Interviewer: The target is a DUF4440 domain-containing protein from Burkholderiales, and the binder is a nanobody.

Target sequence: MPRPLNEQQAIHALYSRMHRAMVASDTRTLASMLTDDFCLVHMTGYDQPRSEWLAHIESGQMRYHNSVEEDVVVKVDGNKATLRGRNRVNADIWGARGIWPLQLDIDLTLHDGQWLMSGARASTY

Starting nanobody: QVQLVETGGGLVQPGGSLRLSCTASGFTFSKRWMTWYRQAPGKQRELVAVISNNGGFTNYTDSVRGRFTISRDNTKNMVYLQMNSLKPEDTAVYYCNVWMTNSWGQGTQVTVSS

Here is the predicted structure of the unmutated complex.
Amino acid sequence: MPRPLNEQQAIHALYSRMHRAMVASDTRTLASMLTDDFCLVHMTGYDQPRSEWLAHIESGQMRYHNSVEEDVVVKVDGNKATLRGRNRVNADIWGARGIWPLQLDIDLTLHDGQWLMSGARASTY
Amino acid sequence: QVQLVETGGGLVQPGGSLRLSCTASGFTFSKRWMTWYRQAPGKQRELVAVISNNGGFTNYTDSVRGRFTISRDNTKNMVYLQMNSLKPEDTAVYYCNVWMTNSWGQGTQVTVSS
Repeated sequence: MPRPLNEQQAIHALYSRMHRAMVASDTRTLASMLTDDFCLVHMTGYDQPRSEWLAHIESGQMRYHNSVEEDVVVKVDGNKATLRGRNRVNADIWGARGIWPLQLDIDLTLHDGQWLMSGARASTY
Repeated sequence: QVQLVETGGGLVQPGGSLRLSCTASGFTFSKRWMTWYRQAPGKQRELVAVISNNGGFTNYTDSVRGRFTISRDNTKNMVYLQMNSLKPEDTAVYYCNVWMTNSWGQGTQVTVSS
């Protein structure tokens, strides 16, 4: 049976669910999408560990009010994938409030039939 | 270790101007986003302005927009806050900061009083 193109669709759906969880401050759902060693590299150059990012969402230091998806490109290579996502995100990041044109370059790995995010790099577009 | 030294505070009348400076060392300044925060007595620290590593993005809290200008000089490892049309509610200790960190200087007092 030929392998369907649904892996790109599944990874895109995972990215969309990640943004919805960020807006909902749903750190349990976010944690389920991330490898244990996940790290978010901020546009400031700060490498934020998984546990710290989730804690900052819980504390409100990183508050996401809404997110509008503009562009997503997915590339799959076996049990690895990359995603470049571009969203306009209304957020309060350590007191800096505004609409951020957020690009995330996300690395993903396949674990027991489930795609997990292993790292992300944030920039503006 | 990160060191931040703020200067340029003082006593001014309403409507006056001040220019704050921050000298930074102990990190790669040109790769980091910089901020000014302020803290008035009995109040929590609030963000005033942010500037990107190359200076191409700036943003301000609403109460200072149009009156304050953040800038930087990456050749001198300095960040500045030009404060115009000062009001009594601008009275605070002003701190520069490496954004999204707990790296703080001693601050500089700005007092706006008639």

Where is the site?

Designer: It includes the target stretches from His42 to Tyr46 and Ile93 to Trp100, each mixing strand and loop, with Gln61 and Met62 nearby. Numbering is sequential along each chain, not by antibody convention. Every structure and outcome here is computed rather than measured.

Interviewer: The first candidate is Trp33→Met + Trp99→Phe, in the nanobody's CDR1 and CDR3 loops. The start has no reliable pose to read contacts from. Should it keep, gain or lose binding?

Designer: It is expected to lose binding. Its own placement is uncertain too, so contacts cannot say why.

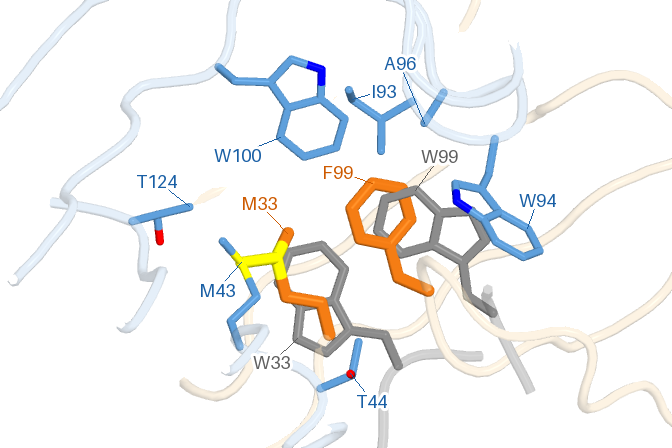
Trp33→Met + Trp99→Phe near target Thr44 and Trp94, with old side chains gray, new ones orange and target residues blue. In every panel, a dashed line is a polar contact in that particular model; the description keeps to bonds found in a majority of the models.

Interviewer: Again from the start, how does Arg32→Tyr + Thr101→Ser, in CDR1 and CDR3, change binding?

Designer: It erodes predicted binding. The pose stays unresolved, and neither swap can be singled out.

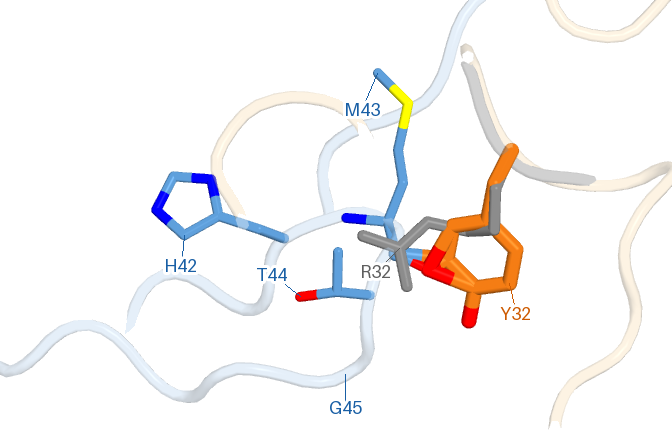
Arg32→Tyr near target His42 to Gly45, with the old binder laid onto the new pose.

Interviewer: How would you categorise Trp99→Phe alone?

Designer: Affinity-neutral in the prediction. The smaller ring brings no dependable pose, and the start remains the best design so far.

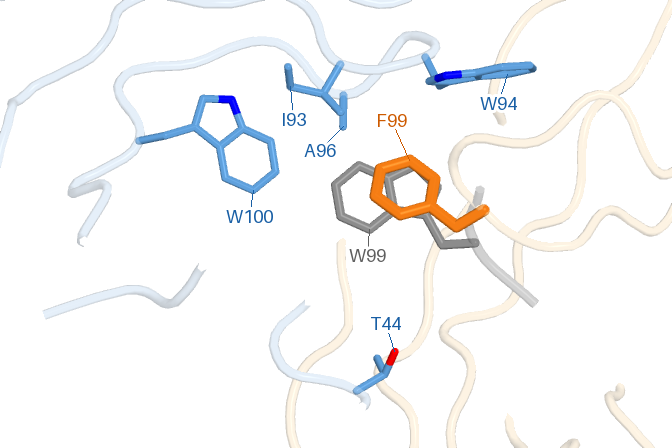
Trp99→Phe near target Thr44, Ile93 and Trp94.

Interviewer: Does Arg32→Met, removing a CDR1 charge, improve binding, or is it a liability?

Designer: It's a predicted liability, with no trustworthy contacts to explain it.

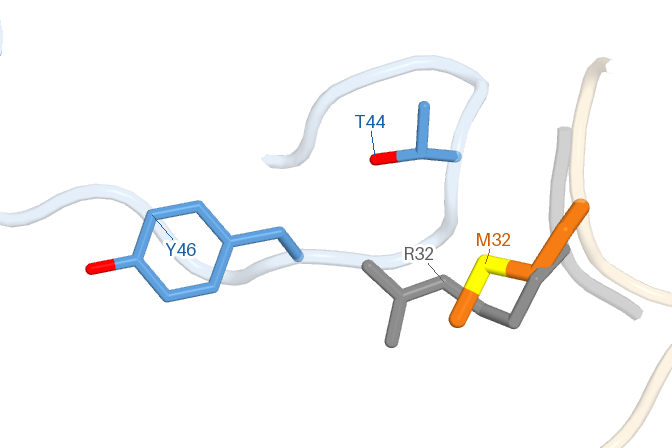
Arg32→Met near target Thr44 and Tyr46.

Interviewer: Trp33→Gly removes a CDR1 side chain entirely. Is the target held more firmly than by the start?

Designer: Yes, far more firmly as modelled, and this becomes the best design so far. A credible pose appears, with Gly33 just grazing target Thr44. Tryptophan probably obstructs close approach, and the earlier methionine may still be too large.

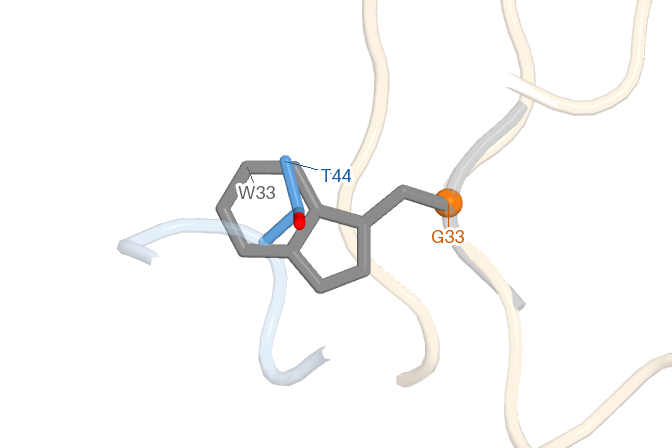
Trp33→Gly near target Thr44, with the old binder laid onto the new pose.

Interviewer: In that design, CDR3's Asn102 rests against target Trp94. Should Asn102→Met keep, gain or lose binding?

Designer: It is expected to keep it, and is not adopted. Methionine meets the same tryptophan, so greater hydrophobicity seems to add little here.

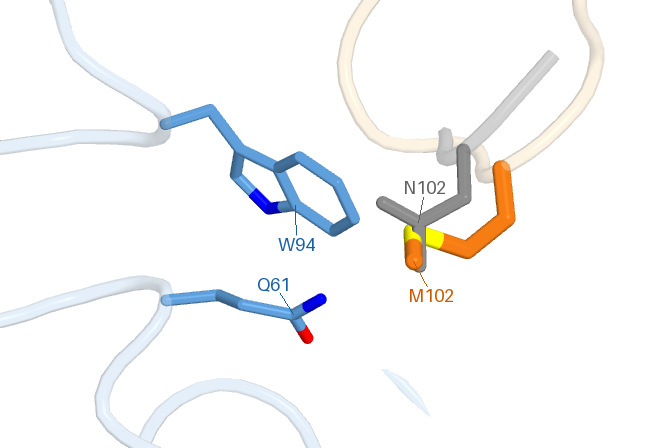
Asn102→Met near target Gln61 and Trp94.

Interviewer: What does Gly33→Phe do, where glycine skims target Thr44?

Designer: It sharply erodes predicted binding, and the pose becomes uncertain again. That supports the idea that this position has no room for a large ring.

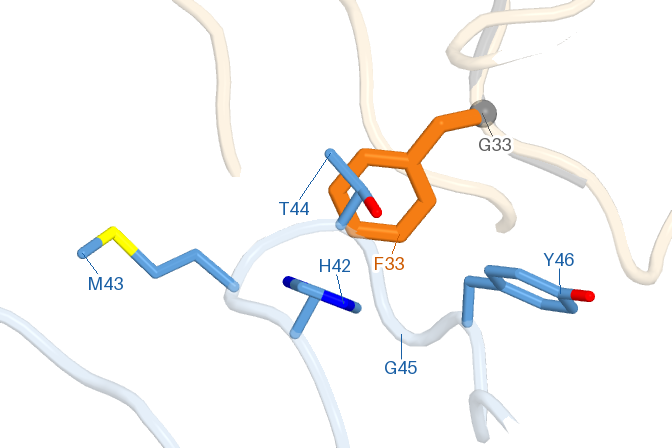
Gly33→Phe near target His42 to Tyr46, with the variant laid onto the earlier pose.

Interviewer: CDR2's Asn53 makes a backbone-to-backbone hydrogen bond with target Thr44 and lies against target Gly45. How do you classify Asn53→Tyr?

Designer: Strongly affinity-reducing, as computed. Tyrosine keeps both contacts, but binder Asn59 loses touch with target Trp100. Accommodating the ring may shift the rest of the loop.

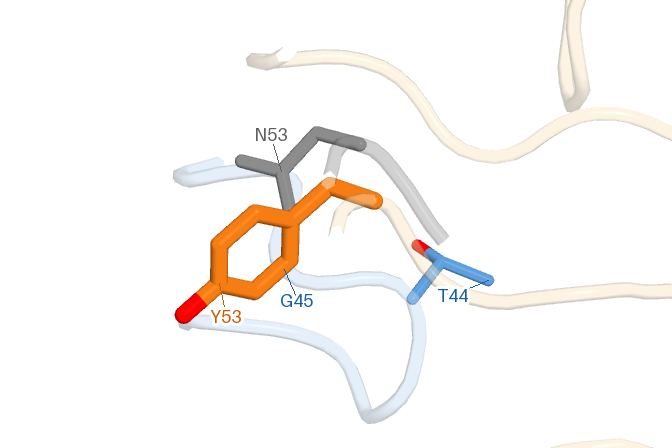
Asn53→Tyr near target Thr44 and Gly45.

Interviewer: Back at the asparagine touching target Trp94, is Asn102→Arg an improvement or a liability?

Designer: Neither; it's predicted to be neutral. Arginine also leans on that ring, suggesting there is room for both length and charge.

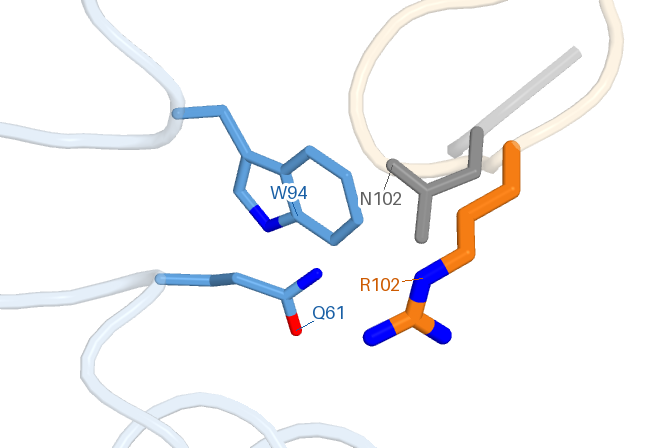
Asn102→Arg near target Gln61 and Trp94.

Interviewer: Next is Asn53→Glu + Trp99→Arg. Asn53 contacts target Thr44 and Gly45, while Trp99 lies against target Thr44, Ile93, Trp94 and Ala96. Is the grip firmer?

Designer: No, it is predicted to be far weaker, with no reliable placement. Burying charges against these uncharged residues could be costly, but either swap or both might be responsible.

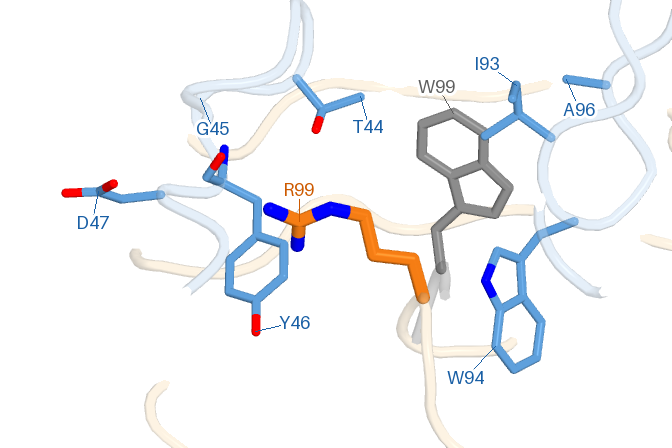
Trp99→Arg near target Thr44, Ile93 and Trp94, with the variant laid onto the earlier pose.

Interviewer: Asn102→Phe puts a ring where asparagine meets target Trp94. Is binding kept, gained or lost?

Designer: Kept, by the prediction. Phenylalanine touches target Gln61 as well as Trp94, but the extra contact brings no evident benefit.

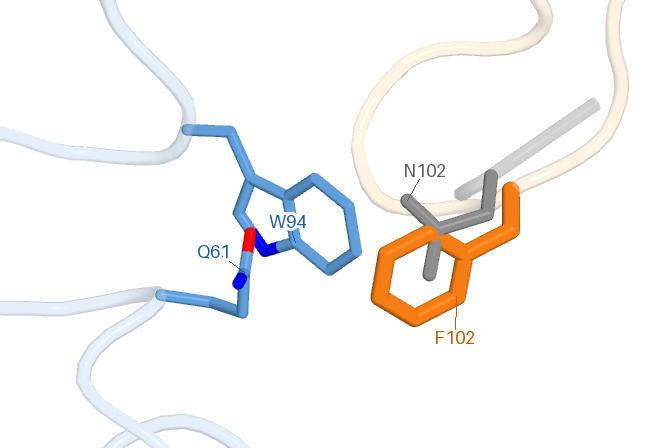
Asn102→Phe near target Gln61 and Trp94.

Interviewer: How does Asn53→Pro change binding, given asparagine's backbone bond to target Thr44?

Designer: It badly erodes modelled binding and leaves the pose in doubt. Proline restricts the backbone and lacks an amide hydrogen, so it may disrupt that pairing. Like the tyrosine result, this suggests a loop sensitive to shape.

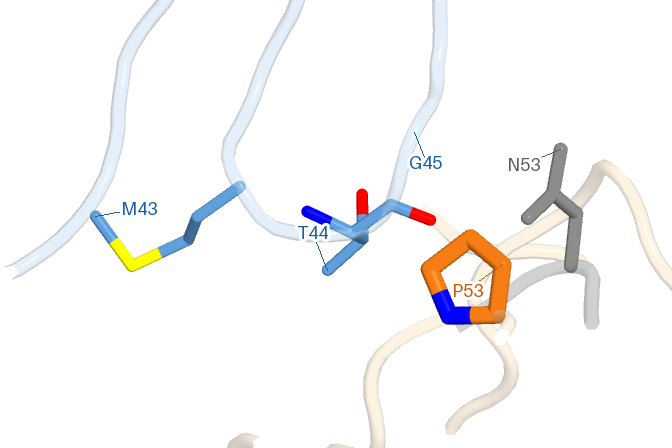
Asn53→Pro near target Met43, Thr44 and Gly45.

Interviewer: The best design so far still carries only Trp33→Gly. In CDR2, its Asn59 touches target Trp100. Which category fits Asn59→Trp?

Designer: Affinity-enhancing in the prediction, and it is carried forward. Trp59 contacts target Ala96 and Trp100, while binder Phe57 gains contacts with target Thr44 and Trp100. The broad ring probably covers more nonpolar surface and helps seat its neighbour.

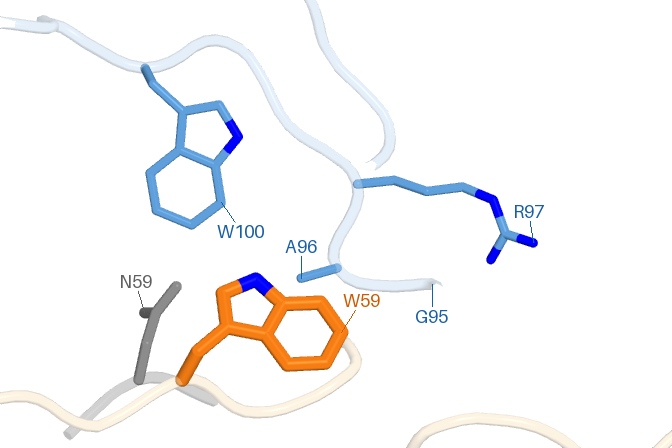
Asn59→Trp near target Ala96, Arg97 and Trp100.

Interviewer: CDR2's Ser52 sits against target Thr44. Does Ser52→Tyr help or hurt?

Designer: It's a large predicted liability. Tyrosine reaches target Met43 as well, and binder Trp59 gains a hydrogen bond to target Arg97's backbone. But binder Asn53 trades its backbone-to-backbone bond for another hydrogen bond and packing with target Thr44, and leaves target Gly45. Binder Phe57 also loses target Met43. The bulk seems to push CDR2 into a poorer fit.

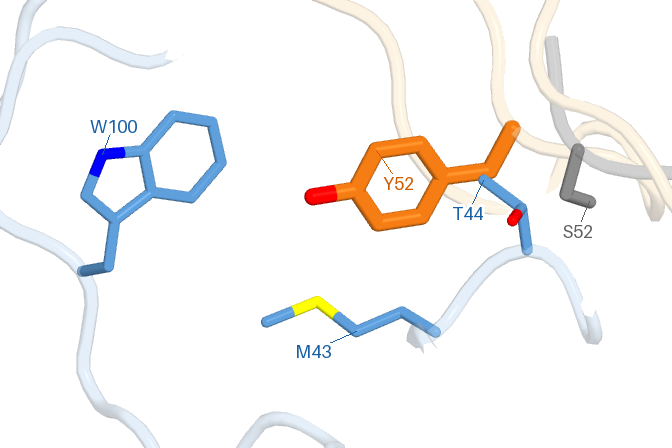
Ser52→Tyr near target Met43, Thr44 and Trp100.

Interviewer: Consider Trp99→Phe + Asn102→Met. Both old residues touch target Trp94, and Trp99 also meets target Thr44, Ile93 and Ala96. Is the target bound more firmly?

Designer: Yes, more firmly as computed, and both swaps join the best design so far. Phe99 gives up only target Ala96, and Met102 stays on target Trp94. Each swap was neutral alone in an earlier design, so neither gets the credit, and the contacts don't explain the gain.

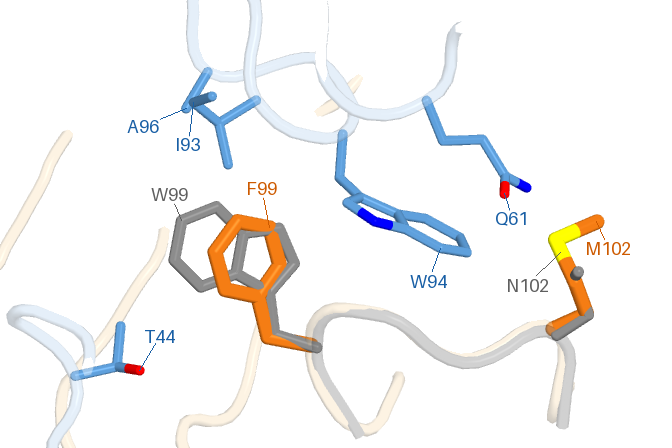
Trp99→Phe + Asn102→Met near target Thr44, Ile93 and Trp94.

Interviewer: Binder Trp59 covers target Ala96 and Trp100. Would Trp59→Phe keep, gain or lose binding?

Designer: It is expected to keep it, so tryptophan stays. Phenylalanine holds both contacts and adds target Arg97, suggesting that either aromatic suits this patch.

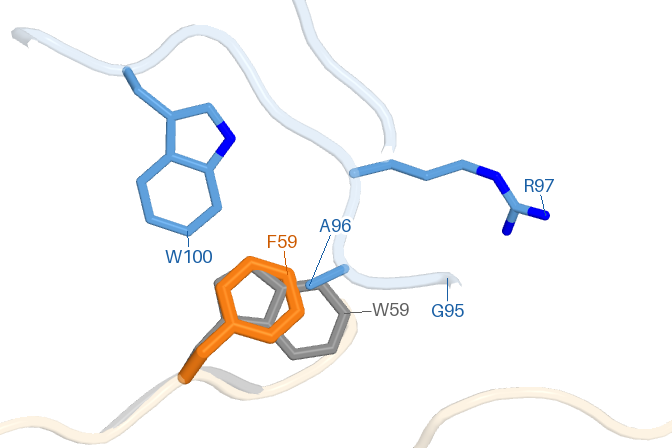
Trp59→Phe near target Ala96, Arg97 and Trp100.

Interviewer: Binder Phe99 nestles against target Thr44, Ile93 and Trp94. What does Phe99→Glu do?

Designer: It erodes predicted binding. Glutamate hydrogen-bonds to target Thr44 and touches target Tyr46, but abandons the isoleucine and tryptophan. The polar bond apparently cannot repay the lost hydrophobic packing.

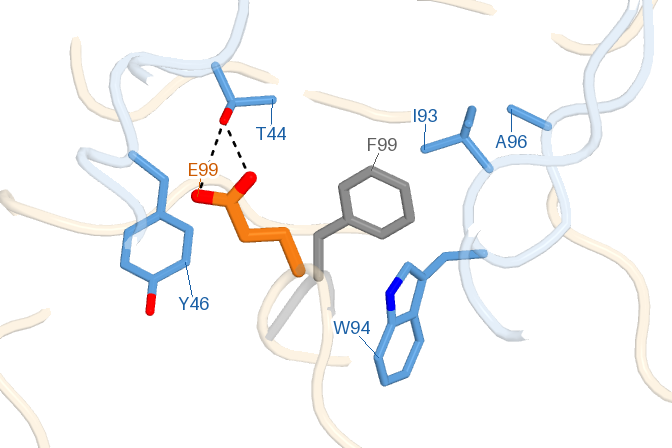
Phe99→Glu near target Thr44, Tyr46, Ile93 and Trp94.

Interviewer: CDR3's Met100 lies among target His42, Tyr46, Met62 and Trp94. How would you categorise Met100→Val?

Designer: Strongly affinity-reducing, as modelled. Valine keeps target Tyr46 and Trp94 but misses His42 and Met62. Framework Tyr37 of the binder loses its hydrogen bond to target Trp94's backbone, and binder Asn53 and Phe99 lose target Gly45 and Ile93, respectively. A short, branched side chain probably cannot reach as deeply as methionine, loosening the surrounding fit.

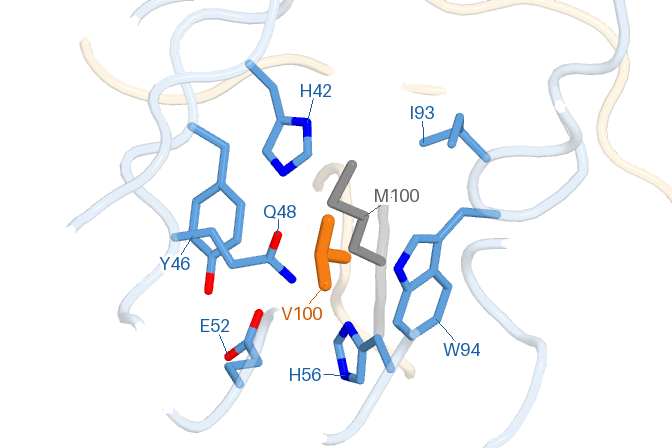
Met100→Val near target His42, Tyr46 and Trp94.

Interviewer: Which design is best overall?

Designer: The one carrying Trp33→Gly + Asn59→Trp + Trp99→Phe + Asn102→Met. It is predicted to bind far better than the start, with a confidently modelled interface.

Final sequence: QVQLVETGGGLVQPGGSLRLSCTASGFTFSKRGMTWYRQAPGKQRELVAVISNNGGFTWYTDSVRGRFTISRDNTKNMVYLQMNSLKPEDTAVYYCNVFMTMSWGQGTQVTVSS

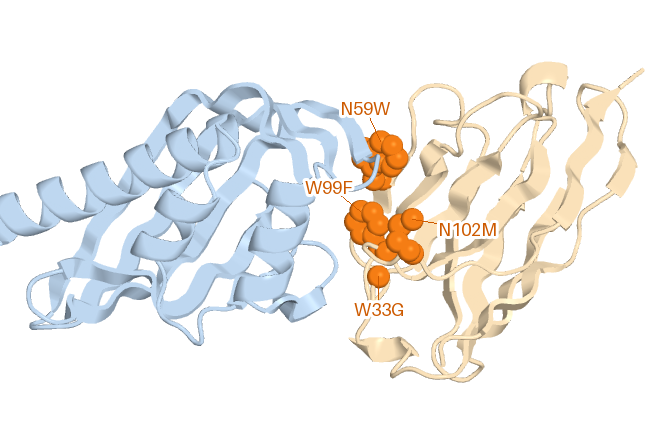
The whole final complex, with the target pale blue, the binder pale orange and side chains that differ from the start as orange spheres.

Interviewer: What does this target want from a binder?

Designer: The predictions favor hydrophobic packing around a closely fitted CDR2. In the binder's CDR3, that means an aromatic at 99 against target Ile93 and Trp94, and a long, flexible methionine at 100 reaching target His42 and Met62. Binder position 102 tolerates varied side chains. In CDR2, they favor tryptophan or phenylalanine at 59 against target Ala96 and Trp100, with Ser52 and Asn53 retained beside target Thr44.

Other binder contacts appear supportive, though untested in this pose: Arg32 on target Tyr46, Tyr37 on target Trp94, Leu47 on target Gly95 and Ala96, and Phe57 on target Met43, Thr44 and Trp100.

The predictions also favor glycine at binder position 33, probably for clearance. They argue against large rings at 33, 52 or 53, proline at 53, glutamate and possibly other charges at 99, and shortening 100 to valine.